# Antibody mutations against a DUF4258 domain-containing protein

The target, a DUF4258 domain-containing protein from Nitrospirota: MEIDAIRTSISKGNFFVTDHALTEGFKDGISVADILHVIQTRKIIDQYPDRKWYLIYGHSADTTPVHVVVDFSAGRSVDIVTTYVPQQDQWIKSQIRKKESARQQGLS

The starting antibody Fv, numbered sequentially along each chain: VH: QVQLQESGAEVMKPGASVKISCKATGYTFTKYLMEWMKQRPGGGLEYIGEINPGYLIPYYNEKFKGKATFTADTSSNTAYMQLSSLTSEDSAVYYCARSRHFIDYWGQGTTLTVSS VL: DIELTQSPATLSVTPGDSVSLSCRASQSIDTHLHWYQQKSHEPPRLLIKYASTLESGIPSRFSGSGSGTDFTLSINSVETEDFGMYFCGQSSTLPVTFGGGTKLEIK

Predicted structure:
Amino acid sequence: MEIDAIRTSISKGNFFVTDHALTEGFKDGISVADILHVIQTRKIIDQYPDRKWYLIYGHSADTTPVHVVVDFSAGRSVDIVTTYVPQQDQWIKSQIRKKESARQQGLS
Amino acid sequence: QVQLQESGAEVMKPGASVKISCKATGYTFTKYLMEWMKQRPGGGLEYIGEINPGYLIPYYNEKFKGKATFTADTSSNTAYMQLSSLTSEDSAVYYCARSRHFIDYWGQGTTLTVSS
Amino acid sequence: DIELTQSPATLSVTPGDSVSLSCRASQSIDTHLHWYQQKSHEPPRLLIKYASTLESGIPSRFSGSGSGTDFTLSINSVETEDFGMYFCGQSSTLPVTFGGGTKLEIK
Repeated sequence: MEIDAIRTSISKGNFFVTDHALTEGFKDGISVADILHVIQTRKIIDQYPDRKWYLIYGHSADTTPVHVVVDFSAGRSVDIVTTYVPQQDQWIKSQIRKKESARQQGLS
Repeated sequence: QVQLQESGAEVMKPGASVKISCKATGYTFTKYLMEWMKQRPGGGLEYIGEINPGYLIPYYNEKFKGKATFTADTSSNTAYMQLSSLTSEDSAVYYCARSRHFIDYWGQGTTLTVSS
Repeated sequence: DIELTQSPATLSVTPGDSVSLSCRASQSIDTHLHWYQQKSHEPPRLLIKYASTLESGIPSRFSGSGSGTDFTLSINSVETEDFGMYFCGQSSTLPVTFGGGTKLEIK
């Protein structure tokens, strides 16, 4: 599914923020408004084809780097699965996964 | 247990407006969409549209734009559908239904009769 | 809009028979097809989600199969409480659409 279809689902209210995403977002100071802004304005930087997930990279209102994971497997509506501030020990420039972090994210 | 309780049957004259309510119990109201469907006697189901009560974002099937208006009150866990400029074509049973990616529970239905 | 075409319109059977109901989509909807049962004077009830996943509390004599454009609801050994209307509905693309229904009736 293309990012424009996901943005369309968001604009039509066909989205859900999971309890996990809310919990992880709270830990990192990421609001729902930050999540939606990142989806609406930024590009996919990775994908998980077997799960139909996209990883989207952007920034919060205070310029903190933010990752948002979107699940588009359900059709017309999407789930925001998780969000977090990408850590420098796991990511290069907040966009390129280091080898050790790739193993861990596939299992969570 | 999930329950969707719709308001009672309505008999209306052409040109009037009606507001049908759907009270949700047994789940977190803001975590699901509320969808609305129309069913005429002997006919199939038509999707009217939906509202996301967590963000108060409605979506209308193009066929029903200008006919239907959705609202929700999160303090009472109640969704509403208003139908305007009623005609005999609006005589039907109207269902609310809960949805997260697909519809899983339906209200009991509200019968609307529009007659002169 | 995605059209869903159900066949047959009516299926007359004796309790104990096994039956299959068809739903065809006008374009691929992957597995985003759900089956609902509606008995007289009742709202629809979800039977099967995502083409083949049985909803909790639904008897195992119901099963679903298919993907893309062709979908089947099967009832193994129909029971008297199974008579009524069956609808397919899709969640792939807005607007949500439903098939015209199949009436399962006693012979």

All structures and binding effects here are model predictions, and experiments might show something different.

## Step 1: light Ser92→Asp

With light Ser92→Asp, the antibody was predicted to bind more tightly than the starting design. Both residues hydrogen-bonded from CDR-L3 to target Arg76, backbone to backbone, so no new contact explained the gain. A negative charge near that arginine may have helped even without a salt bridge. This variant became the parent, the best design so far and the base for further mutation.

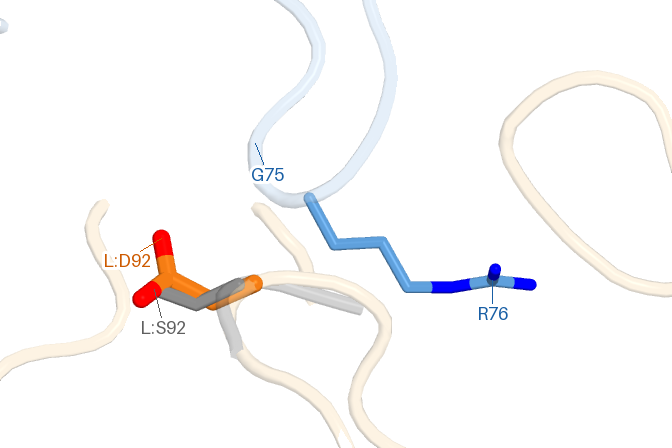
Light Ser92→Asp beside target Gly75 and Arg76, with the old side chain gray, the new one orange and target residues blue. The close-ups each come from a single predicted structure, whose polar contacts are dashed; only those that persist from model to model count as bonds in the text.

## Step 2: light Val96→Arg

On this prediction, light Val96→Arg made binding far weaker. The valine in CDR-L3 had packed against target Arg76, whereas the variant could not be placed reliably on the target. A long, positive side chain probably crowded and repelled that arginine. Valine was kept.

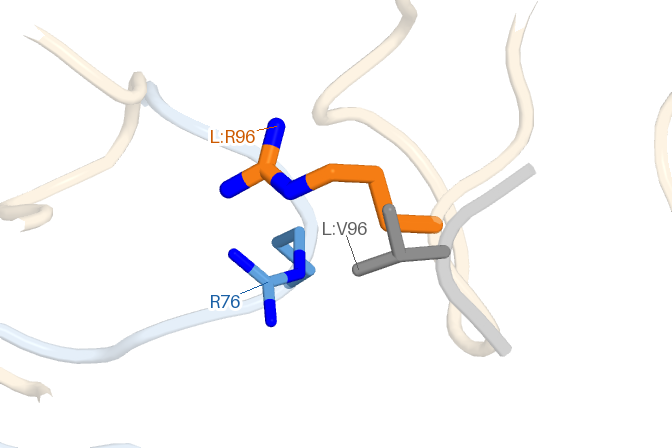
Light Val96→Arg with target Arg76.

## Step 3: heavy Leu56→Gly

The computed outcome for heavy Leu56→Gly, compared with the parent, was a wash. Neither residue made lasting contact with the target from this CDR-H2 position, which suggested that the side chain contributed little. The parent stayed as it was.

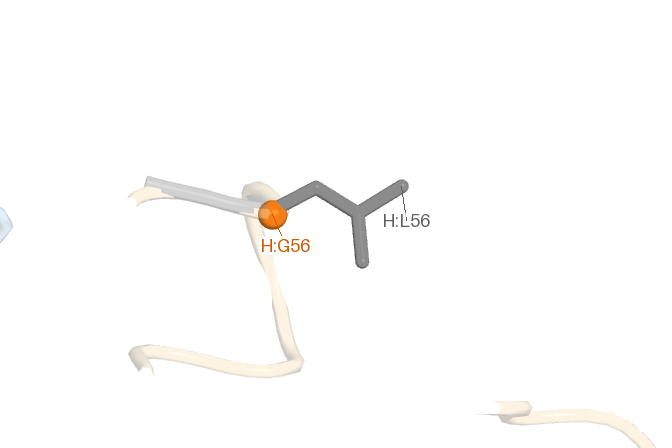
Heavy Leu56→Gly, with no target residue near enough to be drawn.

## Step 4: heavy Pro58→Ala

The antibody carrying heavy Pro58→Ala was predicted to bind much like the parent. The proline in CDR-H2 had only grazed target Lys12, and alanine made no consistent contact. Neither that touch nor the rigidity of the proline ring seemed to matter much. The mutation was not adopted.

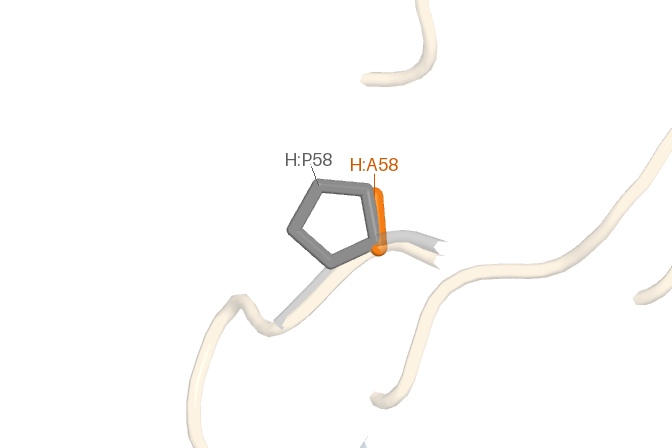
Heavy Pro58→Ala, with no target residue within drawing range.

## Step 5: light Asp92→Asn

As modelled, light Asp92→Asn weakened binding, although the backbone hydrogen bond to target Arg76 remained. Asparagine is close to aspartate in shape but carries no charge. With both neutral residues, serine and asparagine, faring worse here, charge was the likeliest source of the advantage. Aspartate stayed.

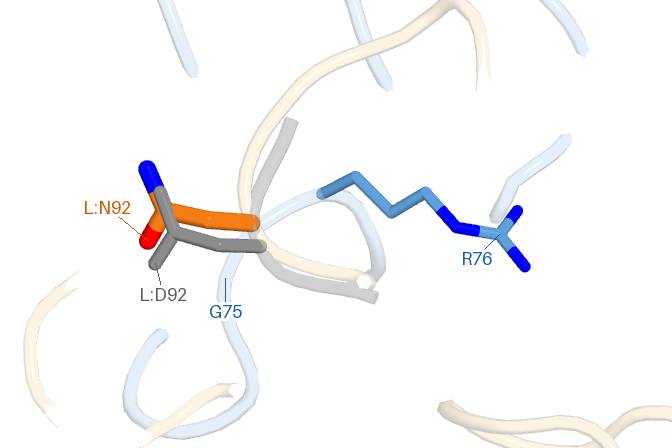
Light Asp92→Asn beside target Gly75 and Arg76.

## Step 6: heavy Arg100→Lys

For heavy Arg100→Lys, the predicted result was neither a gain nor a loss. The arginine in CDR-H3 had packed on target Phe16 and formed a salt bridge with target Asp79, both strand residues. Lysine kept only the packing, so the bridge appeared dispensable. The parent was retained.

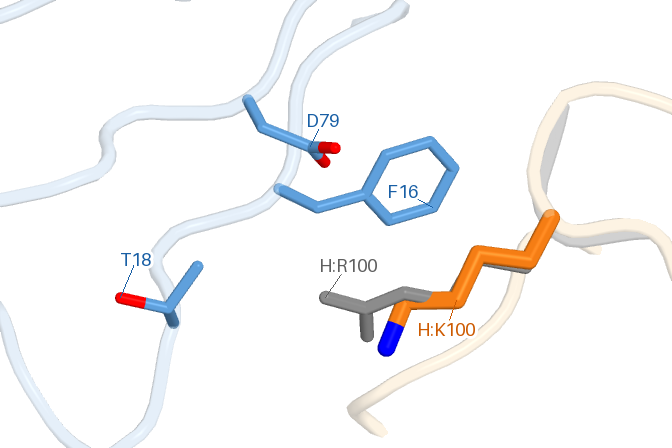
Heavy Arg100→Lys with target Phe16, Thr18 and Asp79.

## Step 7: light Asp30→Glu

With light Asp30→Glu, the antibody was expected to hold the target about as tightly as before. Both acids formed a salt bridge from CDR-L1 to Lys52 in a target loop. The flexible lysine could presumably accommodate a partner one carbon longer. Aspartate was left in place.

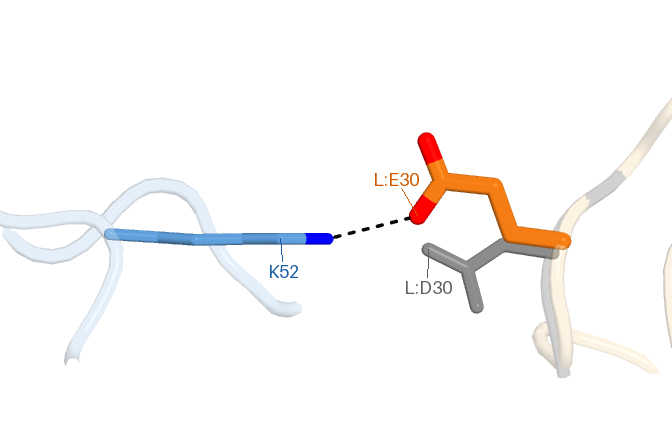
Light Asp30→Glu with target Lys52.

## Step 8: heavy Tyr55→Asp

According to the prediction, heavy Tyr55→Asp made binding much weaker. The tyrosine in CDR-H2 had rested against target Phe15 and Val32, and without it no dependable bound arrangement emerged. A short, charged side chain was probably a poor substitute for an aromatic ring on this hydrophobic patch. Tyrosine was kept.

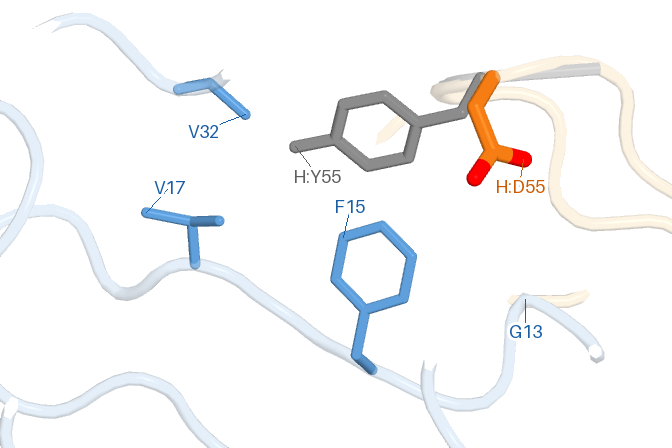
Heavy Tyr55→Asp, with the variant laid onto the parent's pose, near target Gly13, Phe15, Val17 and Val32.

## Step 9: heavy His101→Arg

Against the parent, heavy His101→Arg came out as a large predicted loss. The histidine in CDR-H3 had packed on target Phe16, Ala74, Ser77 and Val78 and hydrogen-bonded to Ser77 and Asp79. With arginine, the position of the antibody on the target became uncertain. The site seemed to suit a compact polar ring better than a long, charged chain, and histidine remained.

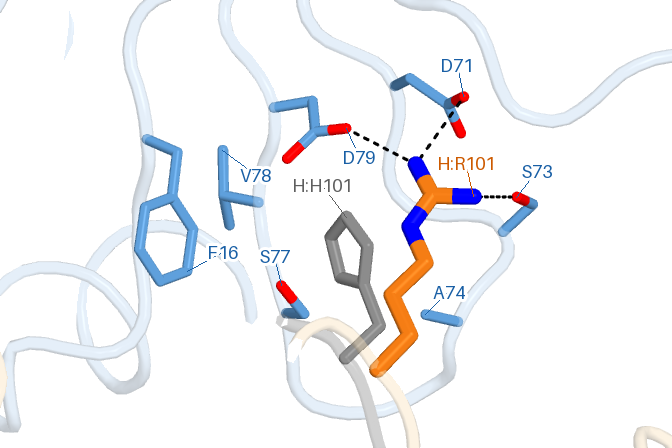
Heavy His101→Arg among target Phe16, Asp71, Ser73, Ala74, Ser77, Val78 and Asp79.

## Step 10: heavy Ile57→Val

The heavy Ile57→Val variant was predicted to bind far more loosely. Yet valine packed from CDR-H2 against target Lys12 and Gly13, just as isoleucine had in the parent. Being one carbon smaller, it may have fitted less snugly, but the contacts did not explain so large a drop. The mutation was discarded.

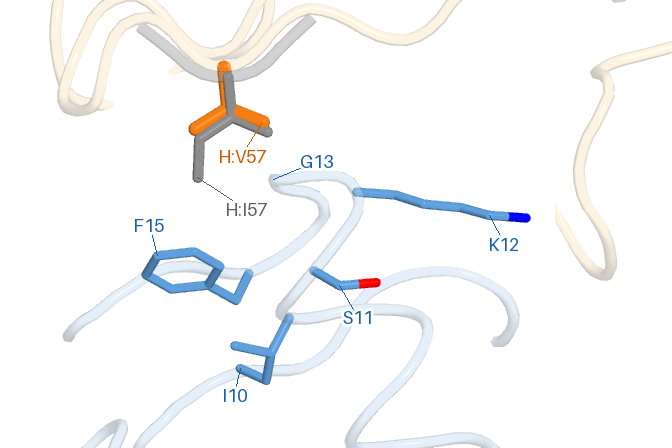
Heavy Ile57→Val with target Ile10, Ser11, Lys12, Gly13 and Phe15.

## Step 11: heavy His101→Lys

In the model, heavy His101→Lys weakened binding greatly. Lysine formed salt bridges with target Asp71 and Asp79 and still packed on Ala74 and Ser77, but it gave up histidine's hydrogen bonds and its packing on Phe16 and Val78.

Other contacts shifted too. Heavy Ser99 lost its hydrogen bond to target Arg76, light His32 stopped packing on target Gly75, and the backbone-to-backbone bond between light Ser91 and Arg76 gave way to a different hydrogen bond. Together with the arginine result, this suggested that fit mattered more here than positive charge. Histidine stayed.

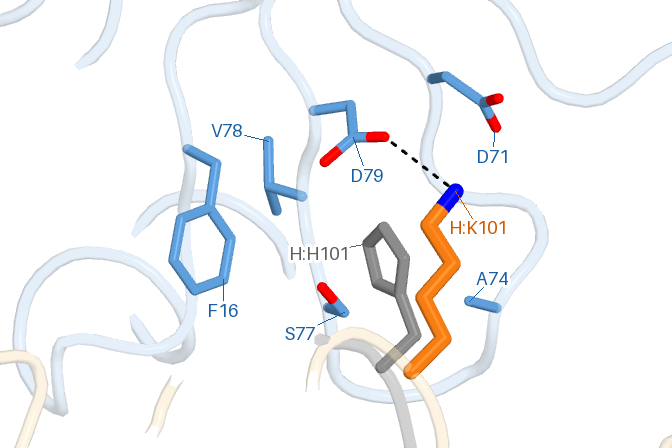
Heavy His101→Lys among target Phe16, Asp71, Ala74, Ser77, Val78 and Asp79.

## Step 12: heavy Arg100→His

Relative to the parent, the modelled outcome of heavy Arg100→His was roughly even. Like lysine, histidine packed on target Phe16 without the salt bridge to target Asp79. This strengthened the inference that the bridge added little, perhaps because pairing charges only just repays the cost of taking them out of water. The parent was unchanged.

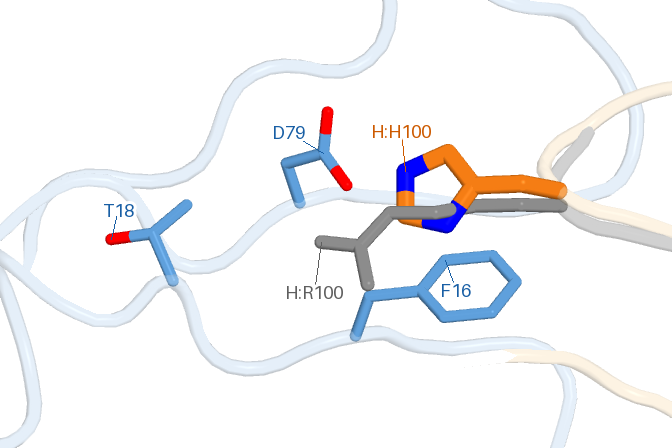
Heavy Arg100→His with target Phe16, Thr18 and Asp79.

## Step 13: heavy Arg100→Tyr

With heavy Arg100→Tyr, the antibody was predicted to grip the target more tightly. Tyrosine kept the packing on target Phe16 and replaced the salt bridge to target Asp79 with packing and a hydrogen bond. Its broad, hydroxyl-tipped ring may have covered these strand residues better than arginine, lysine or the smaller histidine ring. This variant became the new parent.

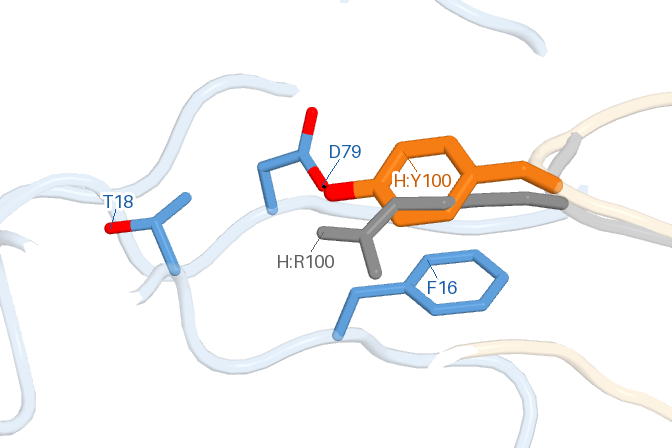
Heavy Arg100→Tyr with target Phe16, Thr18 and Asp79.

## Step 14: light His32→Asn

By this prediction, light His32→Asn made binding weaker. The histidine in CDR-L1 had hydrogen-bonded to the backbone of target Ser73 and packed on Ala74 and Gly75. Asparagine lost the bond and only brushed the latter two residues, probably because it lacked the reach and flat surface to lie along this loop. Histidine was retained.

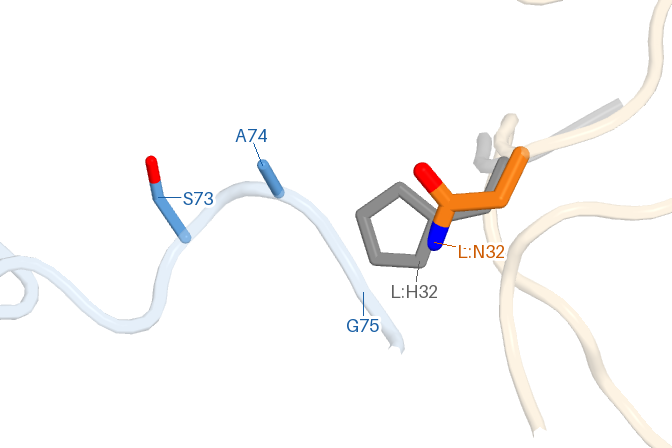
Light His32→Asn beside target Ser73, Ala74 and Gly75.

## Step 15: light Leu94→Trp

The predicted outcome for light Leu94→Trp, set against the parent, was a gain. In the parent, this CDR-L3 leucine had packed only on target Arg76, while tryptophan also reached Ser9, Lys12 and Asn14. Its large ring system appeared to fill the space between the target's helix and neighboring loops.

Elsewhere, heavy Leu33 gained packing on target Asn14, and light His32 gained a hydrogen bond to the backbone of target Gly75. Heavy Ser99 lost its hydrogen bond to Arg76, and heavy Tyr100 lost both its bond and its packing with Asp79. The broader packing seemingly outweighed these losses, and the mutation was carried forward.

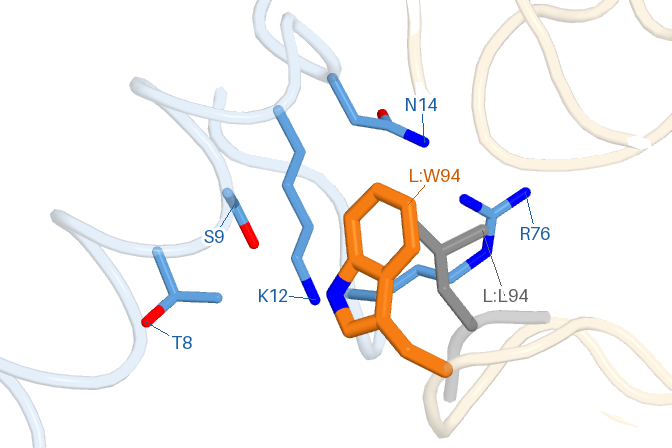
Light Leu94→Trp with target Thr8, Ser9, Lys12, Asn14 and Arg76.

## The resulting design

The best design overall combined light Ser92→Asp/Leu94→Trp with heavy Arg100→Tyr. It was predicted to bind far more tightly than the starting antibody, with a confidently modelled interface.

Its sequence: VH: QVQLQESGAEVMKPGASVKISCKATGYTFTKYLMEWMKQRPGGGLEYIGEINPGYLIPYYNEKFKGKATFTADTSSNTAYMQLSSLTSEDSAVYYCARSYHFIDYWGQGTTLTVSS VL: DIELTQSPATLSVTPGDSVSLSCRASQSIDTHLHWYQQKSHEPPRLLIKYASTLESGIPSRFSGSGSGTDFTLSINSVETEDFGMYFCGQSDTWPVTFGGGTKLEIK

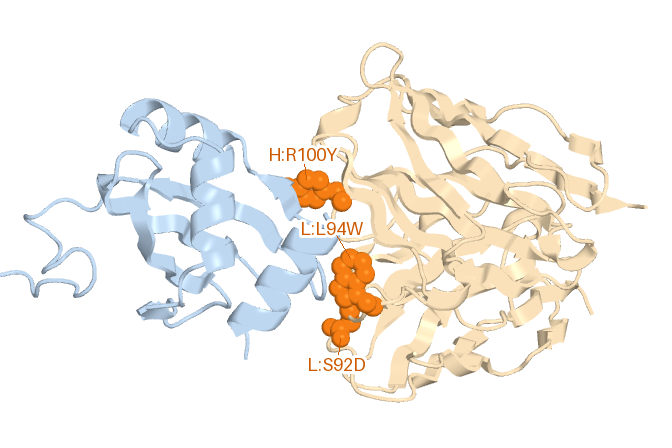
The whole final complex, with the target pale blue, the antibody pale orange and the side chains that differ from the start shown as orange spheres.

## What this target wants from a binder

The predictions favored surrounding target Arg76 with acids and nonpolar surface. In the final model, heavy Glu35 and Glu50 formed salt bridges with it, light Ser91 and Asp92 bonded to its backbone, and light Trp94 and Val96 packed against it. The preferred choices were a negative charge at light 92, a large aromatic at light 94, and valine rather than arginine at light 96.

Along the target's stretch from Lys12 to Phe16, the predictions favored close packing, with tyrosine at heavy 55 and 100 and isoleucine at heavy 57. Heavy Leu33, Asn52 and Tyr59 also touched this stretch, and heavy Lys31 paired with nearby target Asp19, though none of these was varied. Against the target loop from Ser73 to Ser77, histidine was preferred at both heavy 101 and light 32, each combining packing with hydrogen bonding.

Heavy 56 and 58 and light 30 tolerated the substitutions tried. The predictions argued against shrinking well-packed side chains, putting an acid on the target's Phe15 and Val32 patch, placing a positive charge against its Arg76, or trading the close fit of heavy His101 for salt bridges.